# Substitutions in a minibinder against ferredoxin

The target is a ferredoxin from Alteromonadaceae.

Target sequence: MKHKVKIEPAGLEFEAEEFDSILEAAEKAGIDFPYRCRQGVCTACVCINKNGGKVSYGDMPPVITPDEEEKGYTFCCIGHALSDLVLYHPNIEK

Starting binder sequence: GKRRYRSMVFVKLPPSPDRPEFAVYAMRVRENGEEFWRMATIIVDENGNVTMKVENRKYKTKEEAKRAIERVVREYGIYEYTMYEREQ

All structures and binding effects described here are computed predictions, not measurements.

1. The first step makes K12N in the starting design. On the binder's first strand, Lys12 forms a salt bridge with target Glu68, hydrogen-bonds to the backbone of target Val41 and Val63, and lies against Thr65. We flag K12N as probably far looser in binding than the start, which remains the running best. The variant cannot be placed on the target with confidence. Short, neutral asparagine presumably cannot replace lysine's reach or charge.

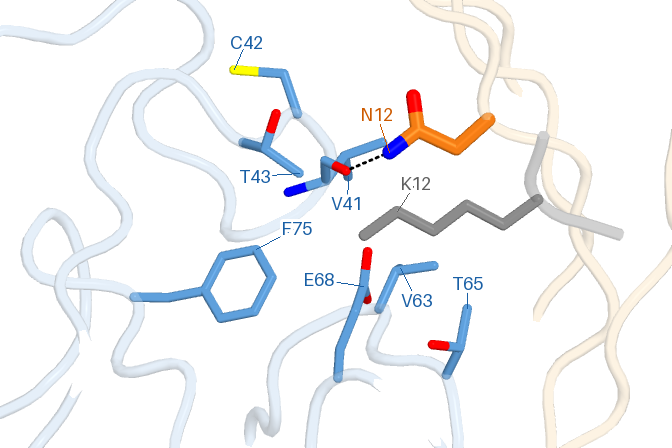
K12N, with the old side chain gray, the new one orange, and target residues including Val41, Val63 and Glu68 blue. These views use one predicted model apiece and draw its polar contacts as dashes; the text follows the consensus of the predictions, so the two can differ.

2. The change is F10E, also on the first strand, where Phe10 rests against target Val63, Ile64 and Thr65. The predicted effect is a far looser hold on the target, so Phe10 stays. No reliable bound arrangement emerges. A likely reason is the cost of burying a carboxylate against a largely nonpolar stretch.

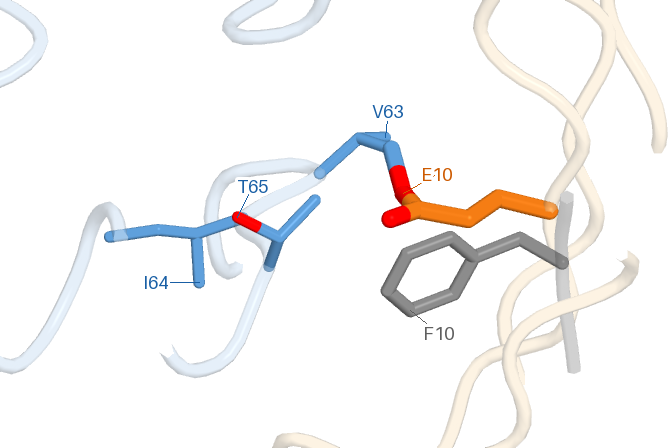
F10E beside target Val63, Ile64 and Thr65.

3. M8Y and F10Y alter neighboring side chains on the first strand. Both original residues touch target Val63, and Phe10 also covers target Ile64 and Thr65. The modelled interface is plausibly far less stable afterward, and neither substitution is kept. The binder's placement is too uncertain to read contacts from. Extra bulk or buried hydroxyls may be responsible, but neither tyrosine can be singled out.

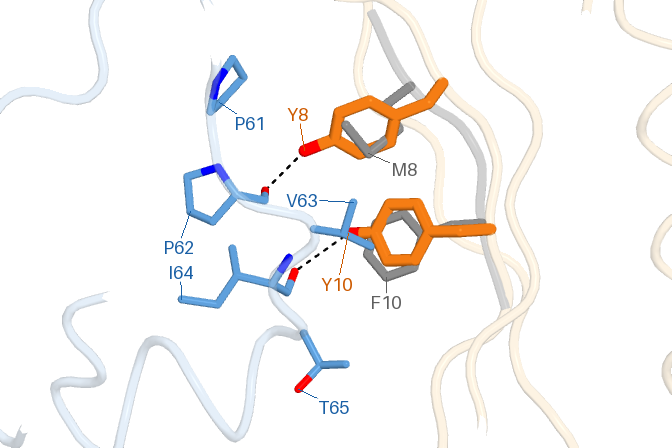
M8Y and F10Y with target residues Pro61 through Thr65.

4. This step pairs E21I with Q88H. Glu21, on the binder's second strand, touches target Cys42 and hydrogen-bonds to both the backbone and side chain of target Thr43, while the binder's terminal Gln88 has no lasting contact. When the pair is introduced, predicted binding is essentially unchanged, and the running best stands. Ile21 keeps the Cys42 contact without the hydrogen bonds. Binder Tyr5 gains target Tyr57, while binder Tyr25 and Val50 lose target Val41 and Arg36, respectively. The bonds to Thr43 seem dispensable, at least in this combination.

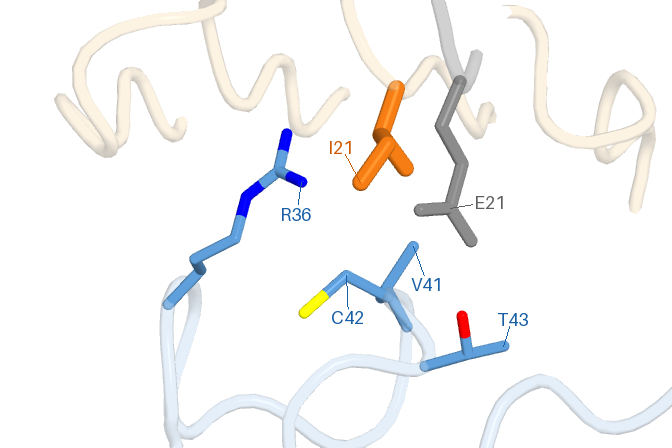
E21I near target Arg36, Val41, Cys42 and Thr43.

5. Q88F alone replaces that unengaged glutamine at the binder's end. We flag it as probably tighter than the running best in the prediction, and it is carried forward. Phe88 settles against target Pro61, and binder Glu21 adds close contact with target Thr43. Aromatic rings pair well with proline rings, so the gain plausibly comes from extending the nonpolar interface.

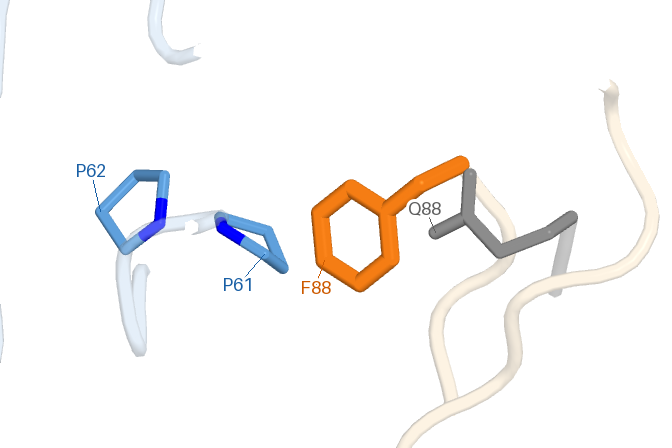
Q88F beside target Pro61 and Pro62.

6. The change is E21K with I42Y. Binder Glu21 engages target Cys42 and Thr43, and Ile42, on the binder's third strand, touches target Gln39 and Val41. The computed hold is looser, and both are dropped. Lys21 retains only a hydrogen bond to Thr43, while Tyr42 meets Val41 and Cys42. Binder Val44 and Val50 lose their target contacts, although binder Met52 gains target Cys37. The larger ring may displace its neighbors, but its effect cannot be separated from the charge reversal.

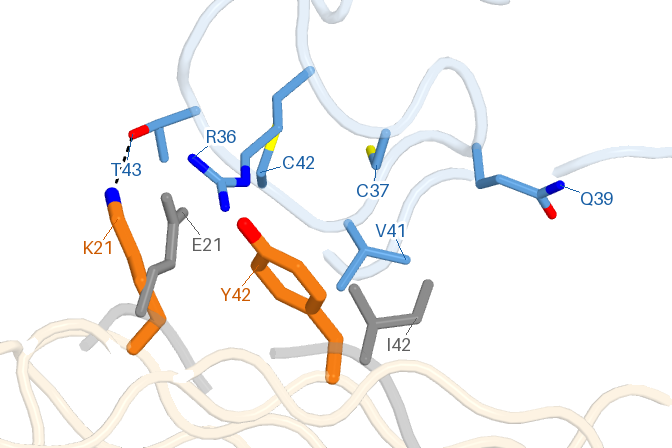
E21K and I42Y with target Gln39, Val41, Cys42 and Thr43.

7. K12R keeps the positive charge where binder Lys12 pairs with target Glu68 and bonds to the backbone of target Val41 and Val63. The predicted interface is less stable, so lysine stays. Arg12 preserves the salt bridge and the Val63 hydrogen bond, but loses the Val41 bond and the packing against target Val63 and Thr65. Charge alone appears insufficient, and the broad guanidinium group may fit less well than lysine's compact tip.

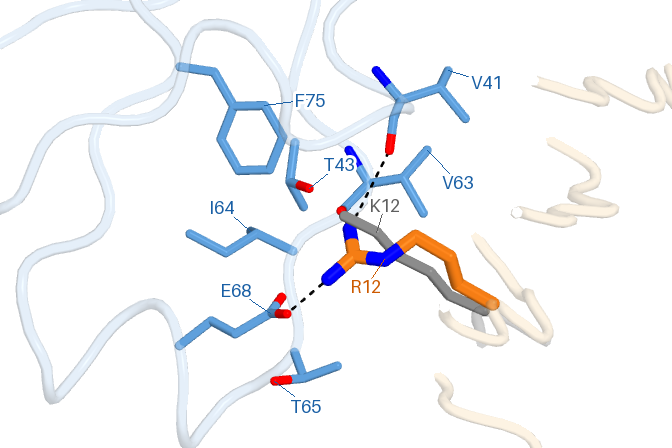
K12R among target Val41, Val63, Thr65 and Glu68.

8. M27R changes a second-strand methionine that, in the running best, touches target Pro61. When it is introduced, predicted binding improves, and M27R joins Q88F. Arg27 lies along target Met60 and hydrogen-bonds to the Pro61 backbone. Binder Met8 and Arg86 gain contacts, while binder Lys12 and Glu21 lose some packing. Arginine probably suits this spot because its long stem offers nonpolar contact while its tip donates a hydrogen bond that methionine cannot.

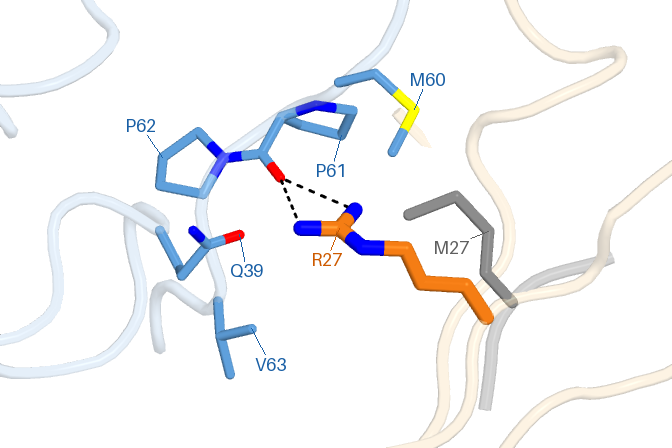
M27R near target Gln39, Met60 and Pro61.

9. P15N and Y25M come together. Binder Pro15 sits in a loop with no persistent target contact, and Tyr25, on the second strand, touches target Val41 and Val63. We flag the pair as probably far looser than the running best in the model, and it is discarded. Met25 reaches only Val63, and Asn15 remains unengaged. Binder Phe10 also loses target Ile64, and binder Arg27 loses target Met60. Removing a ring that spans two target loops may be costly, though losing proline's rigidity could contribute too.

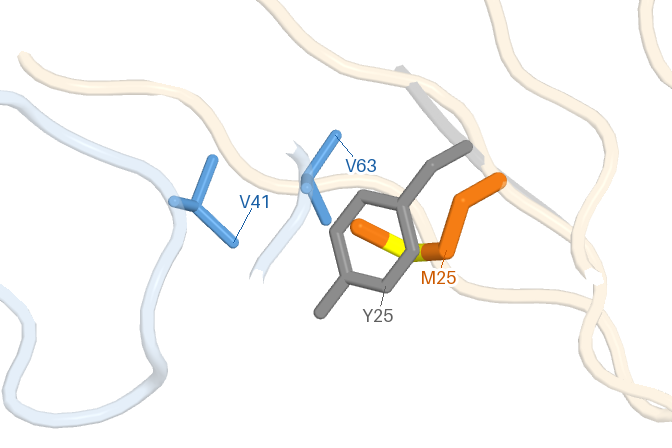
Y25M with target Val41 and Val63.

10. The change is R38K, at a third-strand binder position that makes no regular contact with the target. The predicted hold is neither tighter nor looser, and Arg38 is retained. Lys38 finds no partner either, as might be expected of a conservative swap outside the interface.

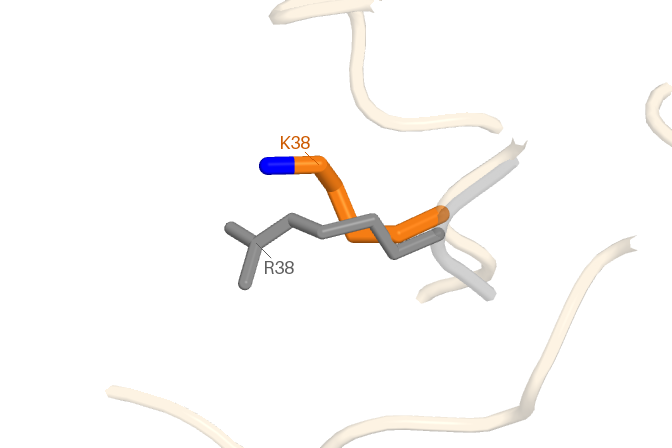
R38K, with no target residue close enough to draw.

11. I42L is combined with A68G. Binder Ile42 touches target Gln39 and Val41, whereas Ala68, in the binder's helix, has no stable target contact. The modelled interface is plausibly more stable, and both substitutions enter the running best. Leu42 keeps Val41 and trades Gln39 for target Cys37, while Gly68 stays out of contact. Binder Glu21 regains packing against target Thr43, and binder Lys12 packs against target Glu68 but gives up its Val41 hydrogen bond. Leucine's different branching may fit this loop better, although neither substitution is tested alone.

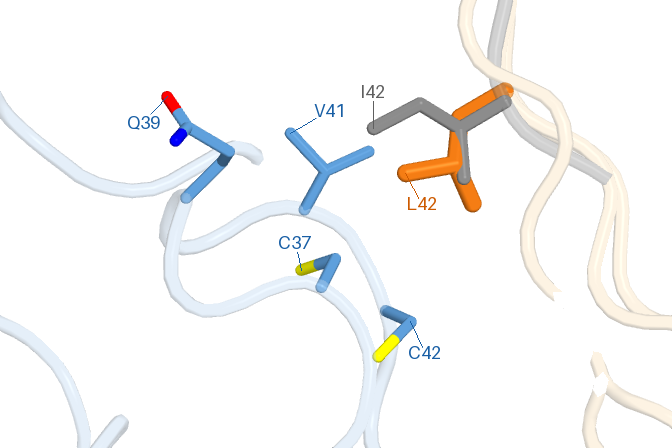
I42L with target Cys37, Gln39, Val41 and Cys42.

12. Next come E21L and Y84V. Binder Glu21 meets target Cys42 and Thr43, and Tyr84, on the binder's fifth strand, covers target Thr65 and Pro66. When both are introduced, predicted binding is greatly weakened, and the running best stands. Leu21 touches only Cys42, Val84 merely grazes Pro66, and binder Arg86 loses its own Pro66 contact. Since a similar nonpolar residue at position 21 is tolerated in step 4, the missing tyrosine ring is the likelier cause, though that is not isolated here.

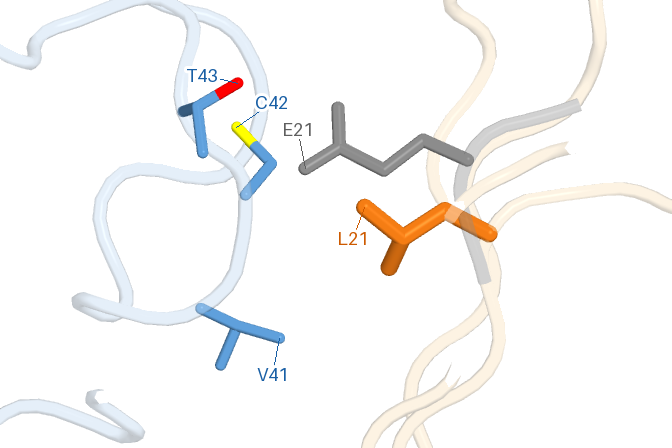
E21L beside target Val41, Cys42 and Thr43.

13. F10L puts a smaller nonpolar residue where binder Phe10 spans target Val63, Ile64 and Thr65. We flag its predicted binding as probably indistinguishable from the running best, which keeps Phe10. Leu10 contacts only Val63. Binder Lys12 recovers its bond to target Val41, and binder Met8 loses target Pro61. Set beside F10E, this suggests that nonpolar cover for Val63 matters more than aromaticity.

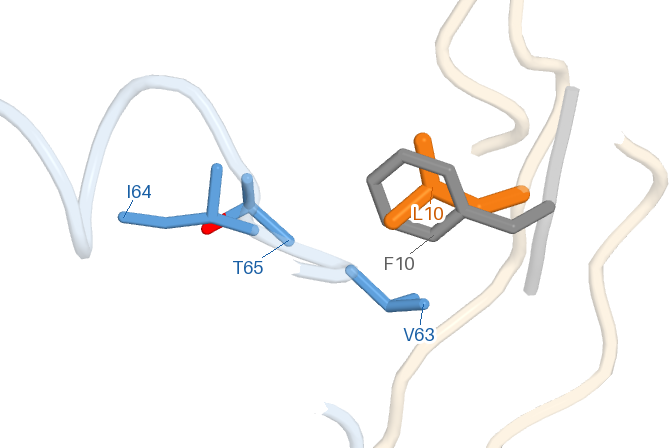
F10L beside target Val63, Ile64 and Thr65.

14. The change is again R38K, now in a binder carrying I42L and A68G, where Arg38 still lacks a target partner. The computed hold is about the same, and the substitution is not adopted. Lys38 also remains outside the interface, which probably explains the result.

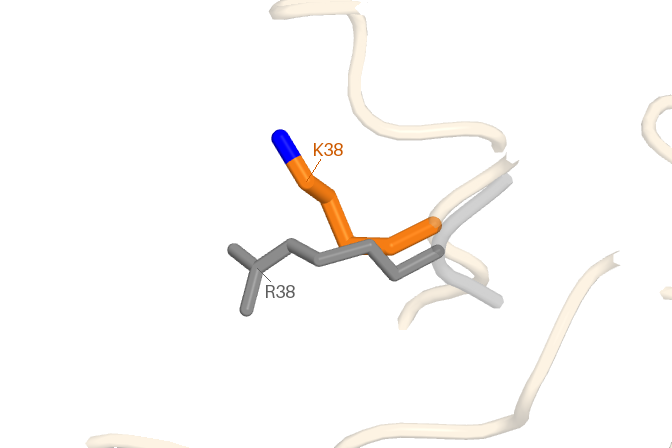
R38K, with no part of the target near enough to appear.

15. N56K adds a positive charge to a binder loop where Asn56 makes no sustained target contact. The modelled interface is plausibly as stable as before, and Asn56 stays. Lys56 does not engage the target either, so its charge presumably has little to act on.

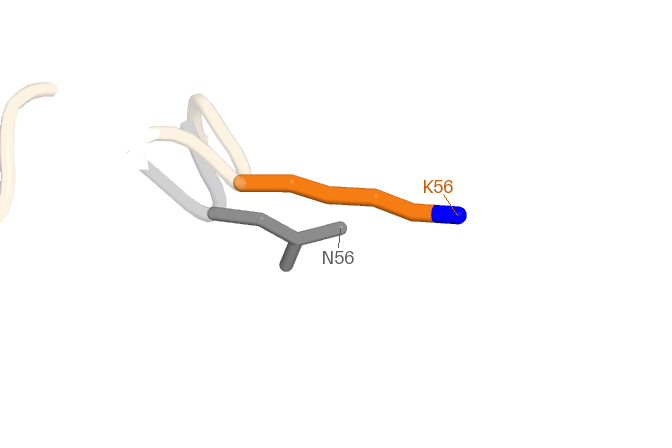
N56K, with no target residue within drawing range.

16. V50E alters the binder's fourth strand, where Val50 leans on target Arg36. When it is introduced, predicted binding is weakened, so valine is kept. Glu50 touches target Arg36 and Cys37 and hydrogen-bonds to the Cys37 backbone, while binder Met52 loses target Gln39. No salt bridge with Arg36 appears. The added contacts do not explain the decline, but stripping water from the carboxylate may cost more than they return.

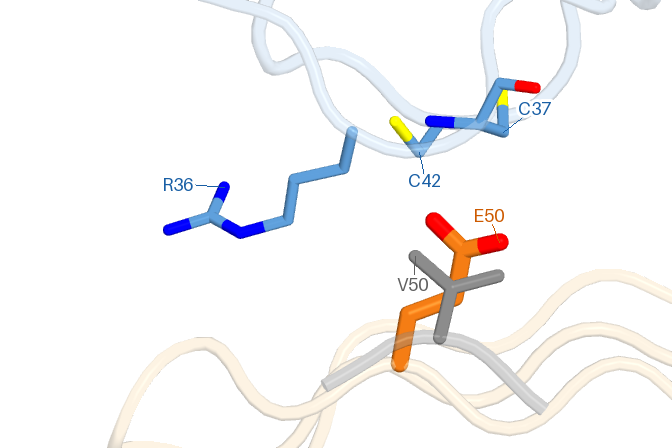
V50E near target Arg36, Cys37 and Cys42.

17. E21Y places a ring where binder Glu21 touches target Cys42 and hydrogen-bonds to target Thr43. We flag it as probably looser in the prediction, and the running best is unchanged. Tyr21 lies against target Val41, Cys42 and Thr43, bonding to the Val41 backbone instead of to Thr43. Binder Lys12 loses packing with target Glu68, and binder Arg27 leaves target Met60 for the backbone of target Gln39. Given step 4, disturbance from the bulky ring is a likelier reason than the lost Thr43 bonds alone.

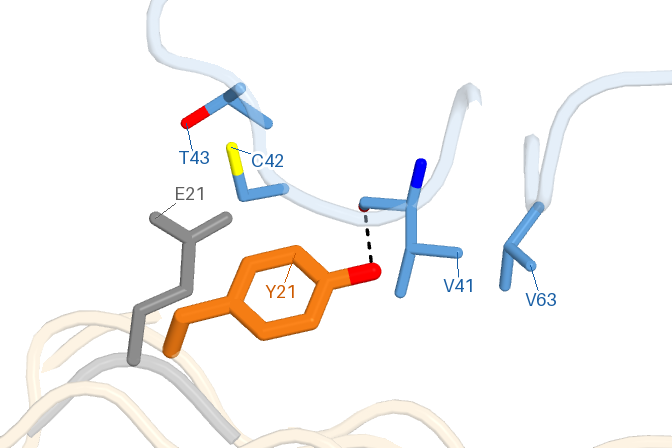
E21Y with target Val41, Cys42, Thr43 and Val63.

18. The change is L42Y, where binder Leu42 sits against target Cys37 and Val41. The expected hold is looser, and leucine stays. Tyr42 keeps both contacts, adds target Cys42 and hydrogen-bonds to target Arg36. That arginine gains a salt bridge with binder Glu21 but loses its hydrogen bond to the backbone of binder Gly48, and Glu21 loses packing with target Thr43. In line with step 6, tyrosine may be too large to fit here without rearranging its neighbors.

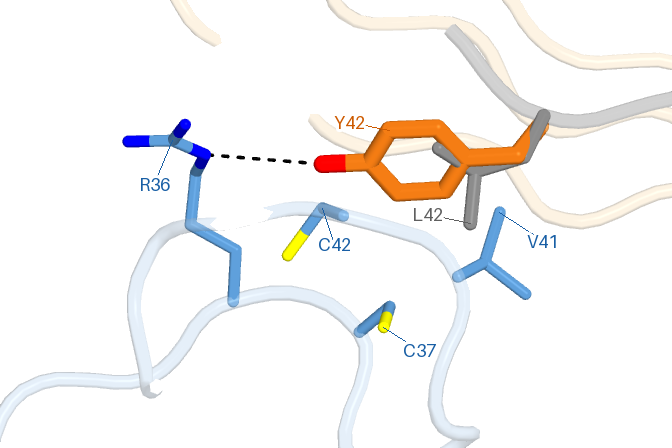
L42Y among target Arg36, Cys37, Val41 and Cys42.

19. R27E reverses the charge of binder Arg27, which lies along target Met60 and bonds to the backbone of target Pro61. The modelled interface is plausibly less stable, and arginine is retained. Glu27 only brushes Met60, and binder Met8 loses Pro61, although binder Arg6 takes up contacts with both target residues. Glutamate is shorter and cannot donate a hydrogen bond to a backbone carbonyl, which probably accounts for the loss.

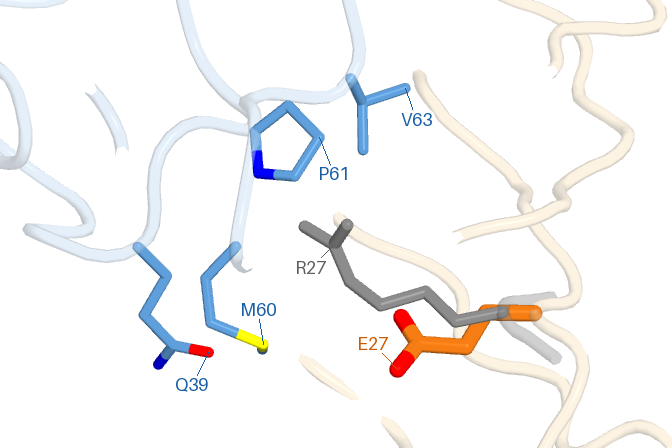
R27E near target Gln39, Met60, Pro61 and Val63.

The overall best design is the one from step 11, carrying M27R, I42L, A68G and Q88F. It is predicted to bind far better than the start, with a confidently modelled interface.

Final binder sequence: GKRRYRSMVFVKLPPSPDRPEFAVYARRVRENGEEFWRMATLIVDENGNVTMKVENRKYKTKEEAKRGIERVVREYGIYEYTMYEREF

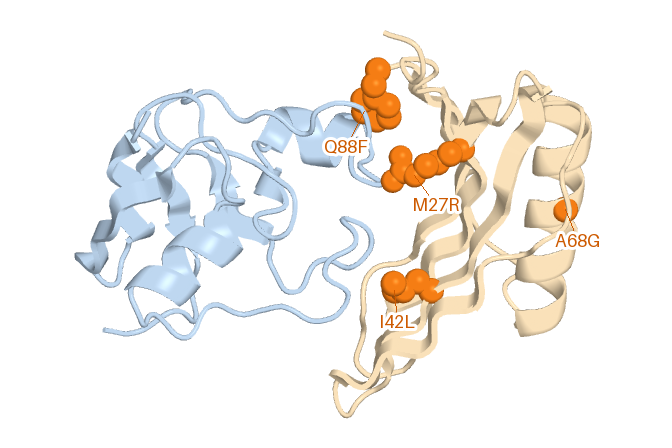
The final complex, with the target pale blue, the binder pale orange, and side chains that differ from the start as orange spheres.

The predictions favor a binder whose strands cover two target segments, Arg36 to Thr43 and Gly58 to Glu69. Along the latter, they favor nonpolar side chains at binder positions 8 and 10 over target Val63, with phenylalanine or leucine serving at 10. Aromatic rings suit the target's prolines, with binder Phe88 at Pro61 and, less certainly, binder Tyr84 at Pro66. The preferred polar anchors are binder Lys12, reaching target Glu68 and the Val63 backbone, and binder Arg27, reaching the Pro61 backbone.

Toward the other segment, the predictions favor moderately sized nonpolar residues such as binder Leu42 and Val50, probably with binder Tyr25 bridging target Val41 and Val63. Binder position 21 accepts glutamate and apparently isoleucine, while the swaps at 38 and 56 make little difference. The predictions argue against glutamate at binder positions 10, 27 and 50, tyrosine at 21 or 42 or at 8 and 10 together, and replacing Lys12 with asparagine or even arginine.